# Side-chain swaps in a minibinder against a 2'-5' RNA ligase family protein

The starting design is a 68-residue minibinder that lays a helix and a β-sheet against a 2'-5' RNA ligase family protein from Oxalobacteraceae. All structures and outcomes here are computed predictions, not laboratory measurements.

Target sequence: MNWISLRNRLRTDELTEVHECALVLSVDQTLVDHVTAQRHRFGTDDVIARQLDPHITLLYGGFQPPEVLRQLETLATELAPAQAEFQVSSVGTFTNRNGFVTNVHFRVESGQLHDLHMRALHRYAELGLRLQTSYVGAQYVPHLSIFDRILLPKNMGTMMSTPPGGQRFRAGACHLVGELK

Starting binder: SELEDLNAIREELIEILEDDGFTVVDLQIIEADEKDGYLTITFIVTLEDPDGNESRFLGTVTIELPPQ

Structure prediction before any mutation:
Amino acid sequence: MNWISLRNRLRTDELTEVHECALVLSVDQTLVDHVTAQRHRFGTDDVIARQLDPHITLLYGGFQPPEVLRQLETLATELAPAQAEFQVSSVGTFTNRNGFVTNVHFRVESGQLHDLHMRALHRYAELGLRLQTSYVGAQYVPHLSIFDRILLPKNMGTMMSTPPGGQRFRAGACHLVGELK
Amino acid sequence: SELEDLNAIREELIEILEDDGFTVVDLQIIEADEKDGYLTITFIVTLEDPDGNESRFLGTVTIELPPQ
């Protein structure tokens, strides 16, 4: 393949700025306080500063241009009255393909969250948008992130404390977070 | 191999952008679609401005494949 030909086909003025986004549910102050305490116990100042306010990820939107962000904001409004109940079960992690931990979270259990995720996913697909994660549908993992956008050895995520078991929580409003860092 | 070809395309895209004066922090090919003898590459590139601020951009290139 002739790489000079590739240079002639790439026009840098046609690059479109995009922002990482997700549809999320807010959580009550008890969980905000607990996640904040775990962040201060285990995080460095730089890692903590990169974290979003505590939330439950409903559907990861990937990197999207501004016009798609506005469509997803409208979708979030359509989901806004959701008040899914859930329980916190355990600490989990997401890893990259090289086996490093990139996210540490509380796993949550809720059939209502799965139902709401499927509604969001259906509407997302109706917009014709490309999925940018495999964690959708049957593979959806309801979670409340403690740390995101980290790079840790696999064994570092298991030391955090969950909230007391058996307590039920209620998710708040759905909204779009559109400038993730 | 197809994976080796995509990595070569990724490296060339980085070189083109760096030759044009950009500081490339990362480039990820997120889709490669082959149709009717053309390969369309969709990628996300992270660029750093002179002040150290990062921004992300979506780009698309289409390459004519050799006949098979």
């Amino acid at each position: 393949m002739n790489w000079i030909s590739l240079r002639n086909r790439l026009r840098t003025d046609e690059l479109t700025e995009v922002h990482e986004c997700a549809l999320v549910l807010s959580v009550d102050q008890t969980l905000v306080d607990h996640v904040t305490a775990q962040r201060h116990r285990f995080g460095t100042d730089d890692v903590i500063a990169r974290q979003l306010d505590p939330h439950i990820t409903l559907l990861y939107g990937g990197f999207q241009p501004p016009e798609v962000l506005r469509q997803l904001e409208t979708l979030a409004t359509e989901l806004a009255p959701a008040q899914a109940e859930f329980q916190v079960s355990s600490v989990g992690t997401f890893t990259n393909r090289n086996g490093f931990v990139t996210n540490v979270h509380f796993r949550v259990e809720s059939g209502q969250l799965h139902d709401l995720h499927m509604r969001a996913l259906h509407r997302y697909a109706e917009l014709g948008l490309r999925l940018q994660t495999s964690y959708v549908g049957a593979q959806y993992v309801p979670h409340l992130s403690i740390f995101d956008r980290i790079l840790l050895p696999k064994n570092m995520g298991t030391m955090m404390s969950t909230p007391p078991g058996g307590q039920r929580f209620r998710a708040g409003a759905c909204h779009l977070v559109g400038e993730l860092k | 191999s197809e994976l080796e070809d995509l990595n070569a395309i990724r490296e060339e895209l980085i070189e083109i952008l760096e030759d044009d004066g950009f500081t490339v922090v990362d480039l990820q090919i997120i889709e490669a679609d082959e149709k009717d003898g053309y390969l369309t590459i969709t990628f996300i590139v992270t660029l750093e401005d002179p002040d150290g601020n990062e921004s992300r951009f979506l780009g698309t290139v289409t390459i004519e494949l050799p006949p098979q």

The binder's helix meets target Trp3, Leu6, Arg7 and Leu10. Its third strand pairs with the target backbone at Thr16 and Val18, while its sheet also reaches target Phe63 and Arg130. Each design is built on the current lead, initially this starting binder, and its swaps are kept only if it outperforms that lead.

## Phe57→Ile and Leu58→Phe

Binder Phe57 lies against target Leu15, Thr16 and Glu17, and binder Leu58 makes a backbone hydrogen bond with Thr16. Under these swaps, predicted binding is far worse. No reliable bound arrangement emerges, so contacts cannot explain the loss, although both changes fall on the pairing strand.

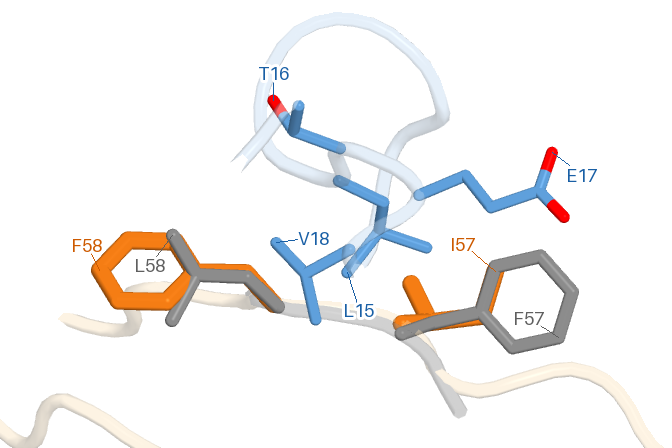
Phe57→Ile and Leu58→Phe beside target Leu15 to Val18, with old side chains gray, new ones orange and target residues blue. Here and below, any dashes link polar atoms that lie close in one sampled model; the description keeps to bonds found in a majority of the models.

## Asp19→Glu, Arg56→Leu, Phe57→Lys and Ile63→Val

Binder Asp19 forms a salt bridge with target Arg7, and Ile63 touches target Met1 and Leu6. Binder Arg56 pairs with target Val18 and contacts Phe63, next to the binder's Phe57. Together, the swaps are a neutral change for predicted binding. Leu56 adds side-chain contact with target Val18, perhaps offsetting the lost salt bridge and lost contacts with target Glu17 and Met1.

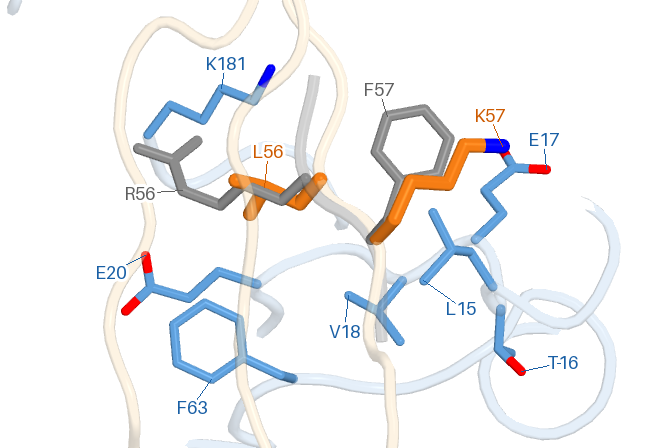
Arg56→Leu and Phe57→Lys near target Leu15 to Val18 and Phe63.

## Asp19→Asn, Glu31→Gln, Leu58→Tyr and Val61→Leu

Binder Asp19 and Glu31 form salt bridges with target Arg7 and Arg130, Leu58 pairs with target Thr16, and Val61 touches target Leu6 and Leu10. Predicted affinity decreases relative to the current lead. Both salt bridges disappear, though Gln31 hydrogen-bonds to Arg130. Leu61 reaches target Arg9 while binder Leu13 loses target Leu6, so crowding may compound the loss of charge.

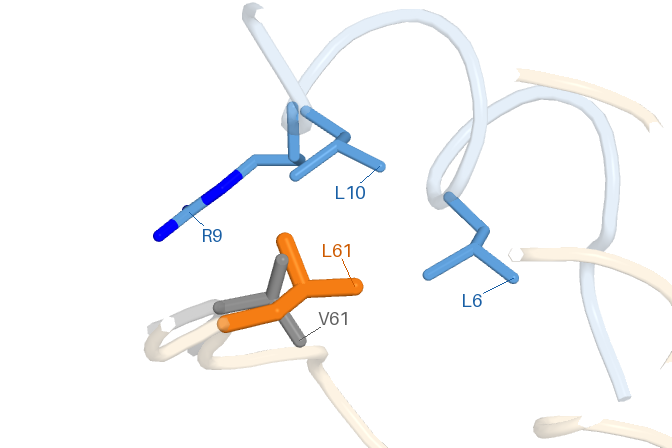
Val61→Leu among target Leu6, Arg9 and Leu10.

## Leu17→Tyr, Phe22→His and Arg56→Phe

Binder Leu17, Phe22 and Arg56 rest against target Leu10, Thr12 and Phe63, respectively. These swaps essentially leave predicted binding as it was. Tyr17 moves to target Leu15, His22 loses its contact, and Phe56 keeps the backbone bond while lying against target Val18 and Phe63. Gains and losses plausibly cancel.

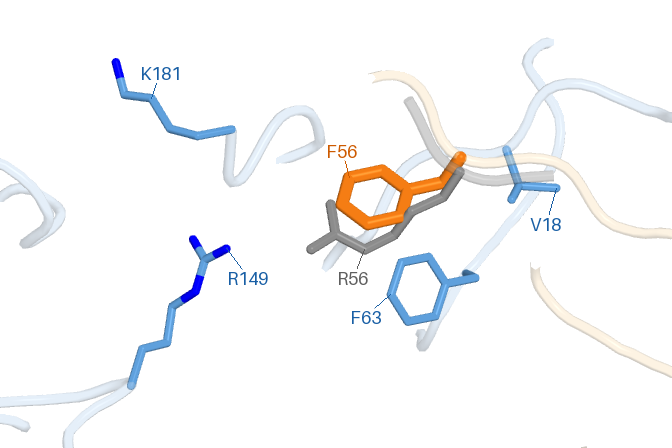
Arg56→Phe beside target Val18 and Phe63.

## Thr42→Tyr and Phe57→Ile

Binder Thr42 has no stable target contact, whereas Phe57 spans target Leu15 to Glu17. Under this pair, modelled binding is far worse, again without a dependable complex. Ile57 is common to both collapses, though never tested alone. Since lysine was accommodated there, isoleucine's branching near the backbone may matter more than the missing ring.

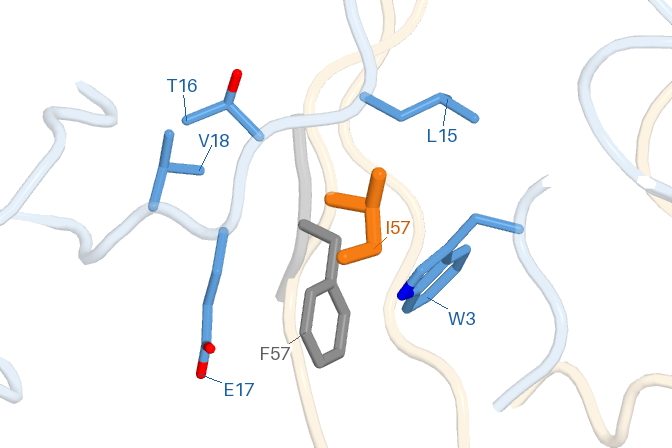
Phe57→Ile next to target Leu15 to Val18.

## Arg56→Asn, Leu58→Gln and Val61→Ala

Binder Arg56 and Leu58 pair with target Val18 and Thr16, and Val61 contacts target Leu6 and Leu10. These swaps are an improvement for predicted binding, and the design becomes the current lead. Both backbone bonds persist, Asn56 touches target Val18 and Phe63, and Ala61 retains only Leu10. Smaller side chains at 56 and 61 may let the strand settle, but no single swap can be credited.

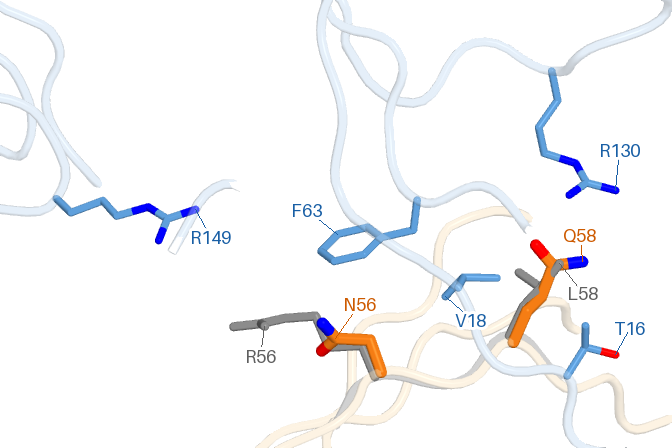
Arg56→Asn and Leu58→Gln near target Thr16, Val18 and Phe63.

## Ile9→Val and Glu31→Gly

Binder Ile9 now only grazes target Met1 and Leu6, while Glu31 forms its salt bridge with target Arg130. Predicted affinity increases, making this the current lead. Both new residues make only marginal contact, but binder Asp33 takes over the salt bridge. Arg130 may be better served from that position, though the contacts do not clearly explain the gain.

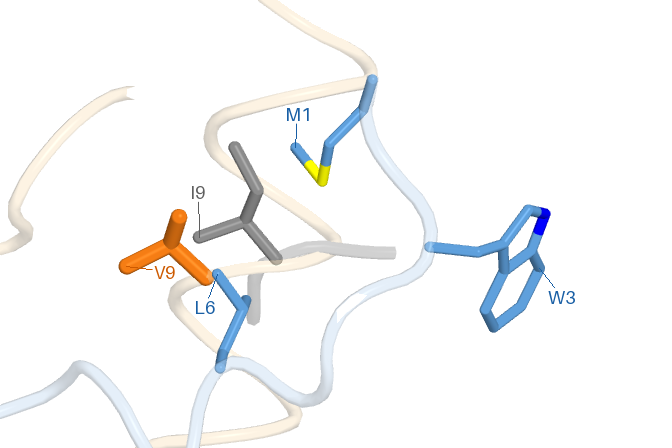
Ile9→Val near target Met1, Trp3 and Leu6.

## Asp5→Leu, Asp20→Lys, Thr42→Ile and Ile44→Val

Binder Asp5 and Thr42 brush target Met1 and Arg130, Asp20 has no regular partner, and Ile44 contacts target Val18 and Phe63. The net effect is to boost predicted binding, and all four swaps enter the current lead. Leu5 now rests on target Met1, Lys20 on Thr12 and Ile42 on Arg130, while Val44 preserves the old contacts. Added nonpolar contact around the rim is a likely reason.

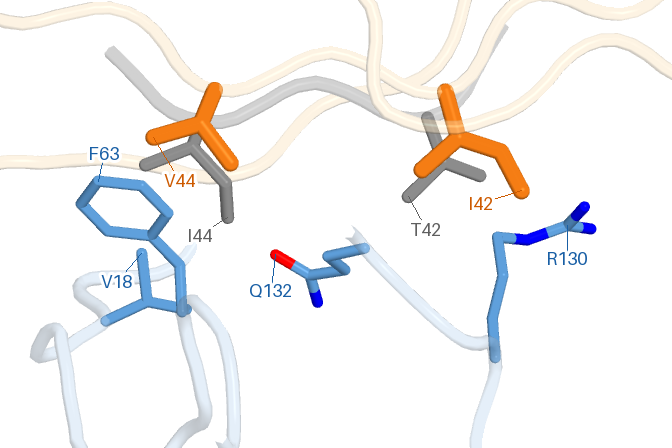
Ile44→Val and Thr42→Ile near target Val18, Phe63 and Arg130.

## Glu15→Lys, Gln28→Arg and Glu54→His

Binder Glu15 and Glu54 make no lasting target contact, and Gln28 skims target Phe63. Under these swaps, predicted binding is essentially unaffected. Arg28 lies more fully against Phe63, but the other two remain unengaged, which probably limits their influence.

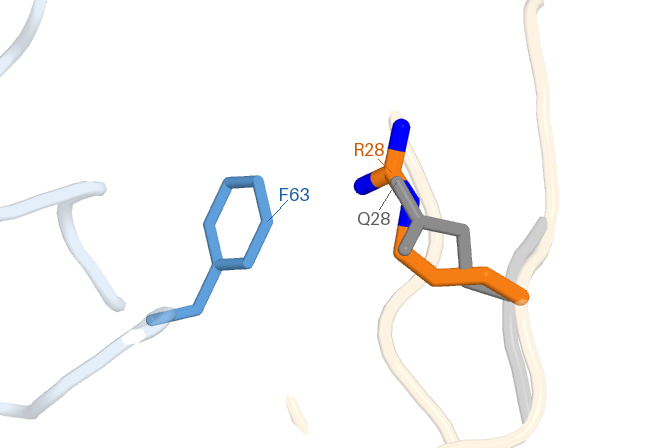
Gln28→Arg beside target Phe63.

## Lys20→Arg, Ile42→Met, Gln58→Leu and Gly59→Glu

Binder Lys20 touches target Thr12, Ile42 touches Arg130, Gln58 meets Thr16 and Val18, and Gly59 grazes Leu15. This set is a setback for predicted binding. Although Arg20 gains hydrogen bonds and Leu58 keeps the old contacts, Met42 largely releases target Arg130. Glu59 meets target Leu15 as binder Phe43 loses it, so a charge may be displacing a useful hydrophobic contact.

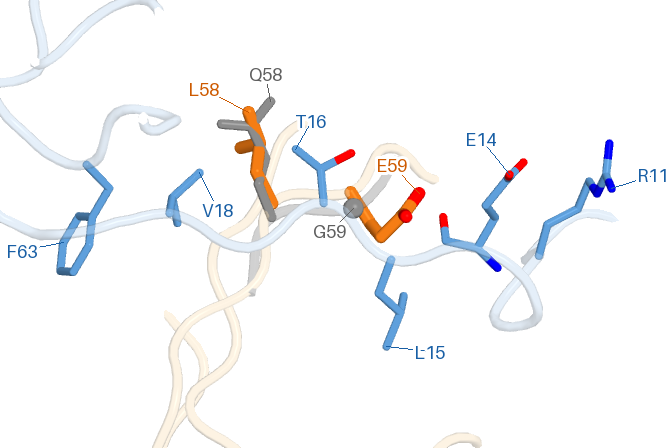
Gln58→Leu and Gly59→Glu near target Leu15, Thr16 and Val18.

## Asp19→Glu and Gln28→Arg

Binder Asp19 pairs with target Arg7, and Gln28 sits at the edge of target Phe63. Predicted affinity is maintained. Glu19 preserves the salt bridge, while Arg28 contacts Phe63 and hydrogen-bonds to target Tyr60 and the Gln132 backbone. Such peripheral bonds may barely repay the cost of displacing water.

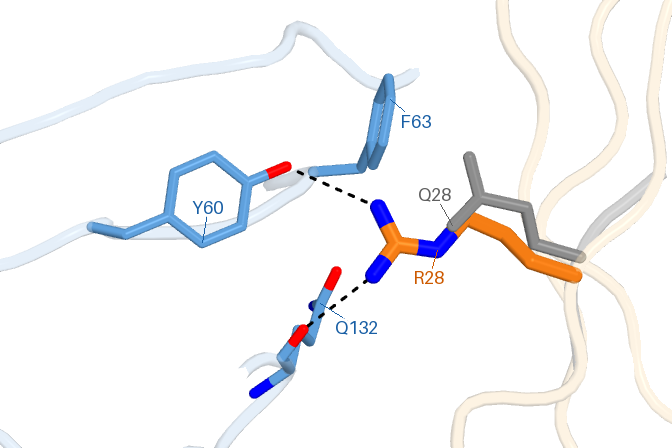
Gln28→Arg among target Tyr60, Phe63 and Gln132.

## Asp19→Glu, Phe57→Lys and Ile63→Val

Binder Asp19 engages target Arg7, Phe57 covers target Leu15 to Glu17, and Ile63 now touches target Trp3. These swaps reduce predicted binding. The salt bridge survives, but Lys57 loses target Glu17, and binder residues 9, 12 and 63 all leave Trp3. The same swaps were neutral on the starting binder alongside Arg56→Leu, so their cost appears to depend on context.

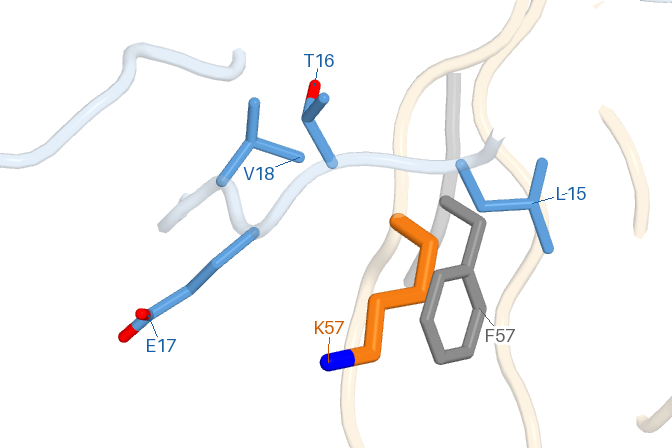
Phe57→Lys against target Leu15 to Val18.

## Asp19→Glu and Gly59→Ile

Binder Asp19 holds target Arg7, while Gly59 hardly reaches target Leu15. Under this pair, modelled binding is about the same. The salt bridge remains and Ile59 contacts target Thr12 and Leu15, but the binder shifts, with its Val9 and Glu12 leaving target Trp3. The added bulk seems to trade one patch for another.

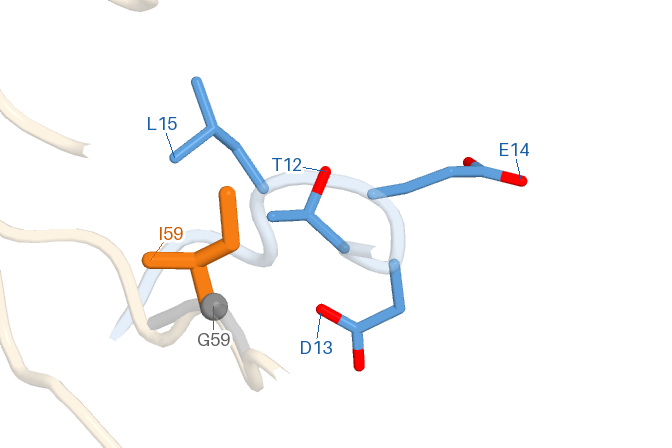
Gly59→Ile near target Thr12 and Leu15.

## Asp19→Glu, Gly59→Ile and Ile63→Val

The original binder residues meet target Arg7, Leu15 (faintly) and Trp3, respectively. The combination is a neutral change for predicted binding. The binder shifts again, and Val63 contacts target Leu6. Since Glu19 and Val63 are tolerated here, Lys57 is the likelier cause of their earlier setback, unless Ile59 compensates.

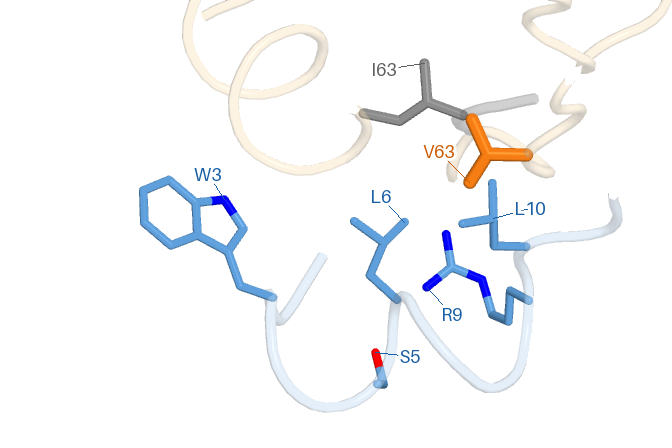
Ile63→Val near target Trp3, Leu6 and Leu10.

## Asp19→Glu and Pro50→Asp

Binder Asp19 forms the salt bridge to target Arg7, and Pro50 occupies a loop without sustained target contact. Predicted affinity holds steady. Glu19 retains the bridge and Asp50 stays unengaged, suggesting that either acid serves at position 19.

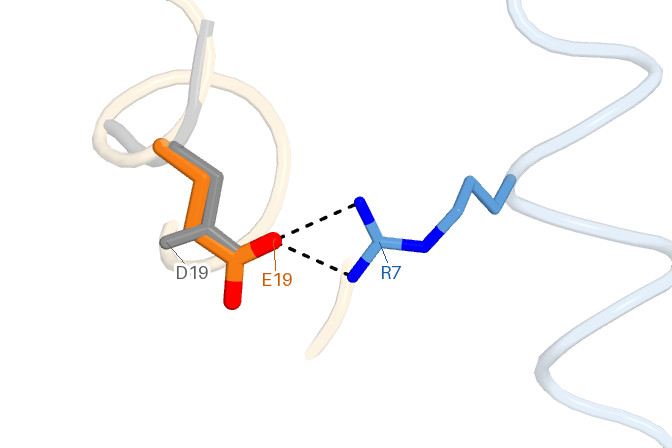
Asp19→Glu beside target Arg7.

## Ala32→Thr, Phe43→Leu and Thr60→Trp

Binder Phe43 contacts target Leu10 and Leu15, while Ala32 and Thr60 lightly touch target Arg130 and Leu10. These swaps reduce predicted binding. Leu43 loses Leu15 and scarcely reaches Leu10, and neither Thr32 nor Trp60 adds firm contact. Losing the ring between the two leucines is the most plausible cause.

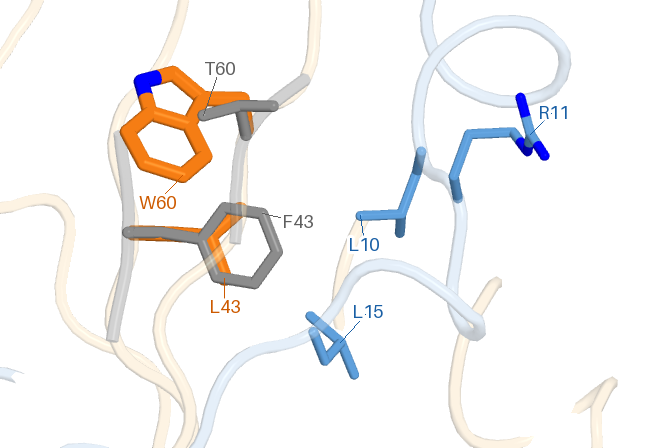
Thr60→Trp and Phe43→Leu near target Leu10 and Leu15.

## What the target wants from a binder

The best design combines Asp5→Leu, Ile9→Val, Asp20→Lys, Glu31→Gly, Thr42→Ile, Ile44→Val, Arg56→Asn, Leu58→Gln and Val61→Ala. Its interface is confidently modelled, and its predicted binding is far better than the starting binder's.

Final binder: SELELLNAVREELIEILEDKGFTVVDLQIIGADEKDGYLTIIFVVTLEDPDGNESNFQGTATIELPPQ

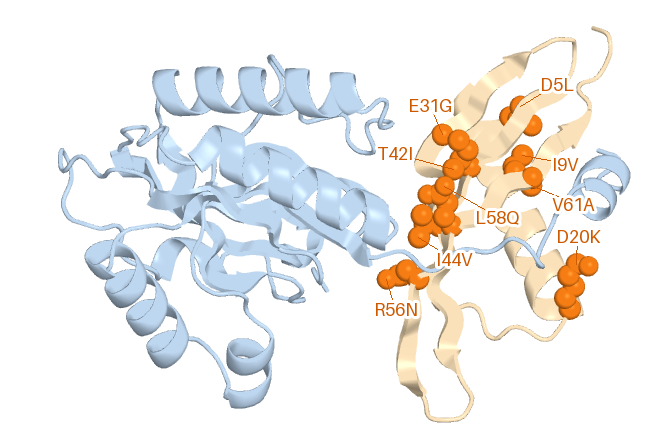
The final complex, with the target pale blue, the binder pale orange and side chains that differ from the start as orange spheres.

The predictions favor a binder whose residues 56 and 58 pair with the target backbone at Val18 and Thr16, with phenylalanine between them at 57. They favor nonpolar side chains at binder positions 5, 9, 13, 16, 17 and 63 to cover target Met1, Trp3, Leu6 and Leu10. Binder Phe43 should span target Leu10 and Leu15, and a compact hydrophobic residue at 44 suits target Val18 and Phe63. Acids at binder positions 19 and 33 complement target Arg7 and Arg130, with Ile42 and Lys20 adding contact at the rim.

Because swaps came in groups, individual preferences remain inferences. The predictions argue most strongly against isoleucine at 57, and more tentatively against lysine there, aromatics at 58, glutamate at 59, a smaller residue at 43 and a larger one at 61. Extra peripheral hydrogen bonds bring no evident predicted gain.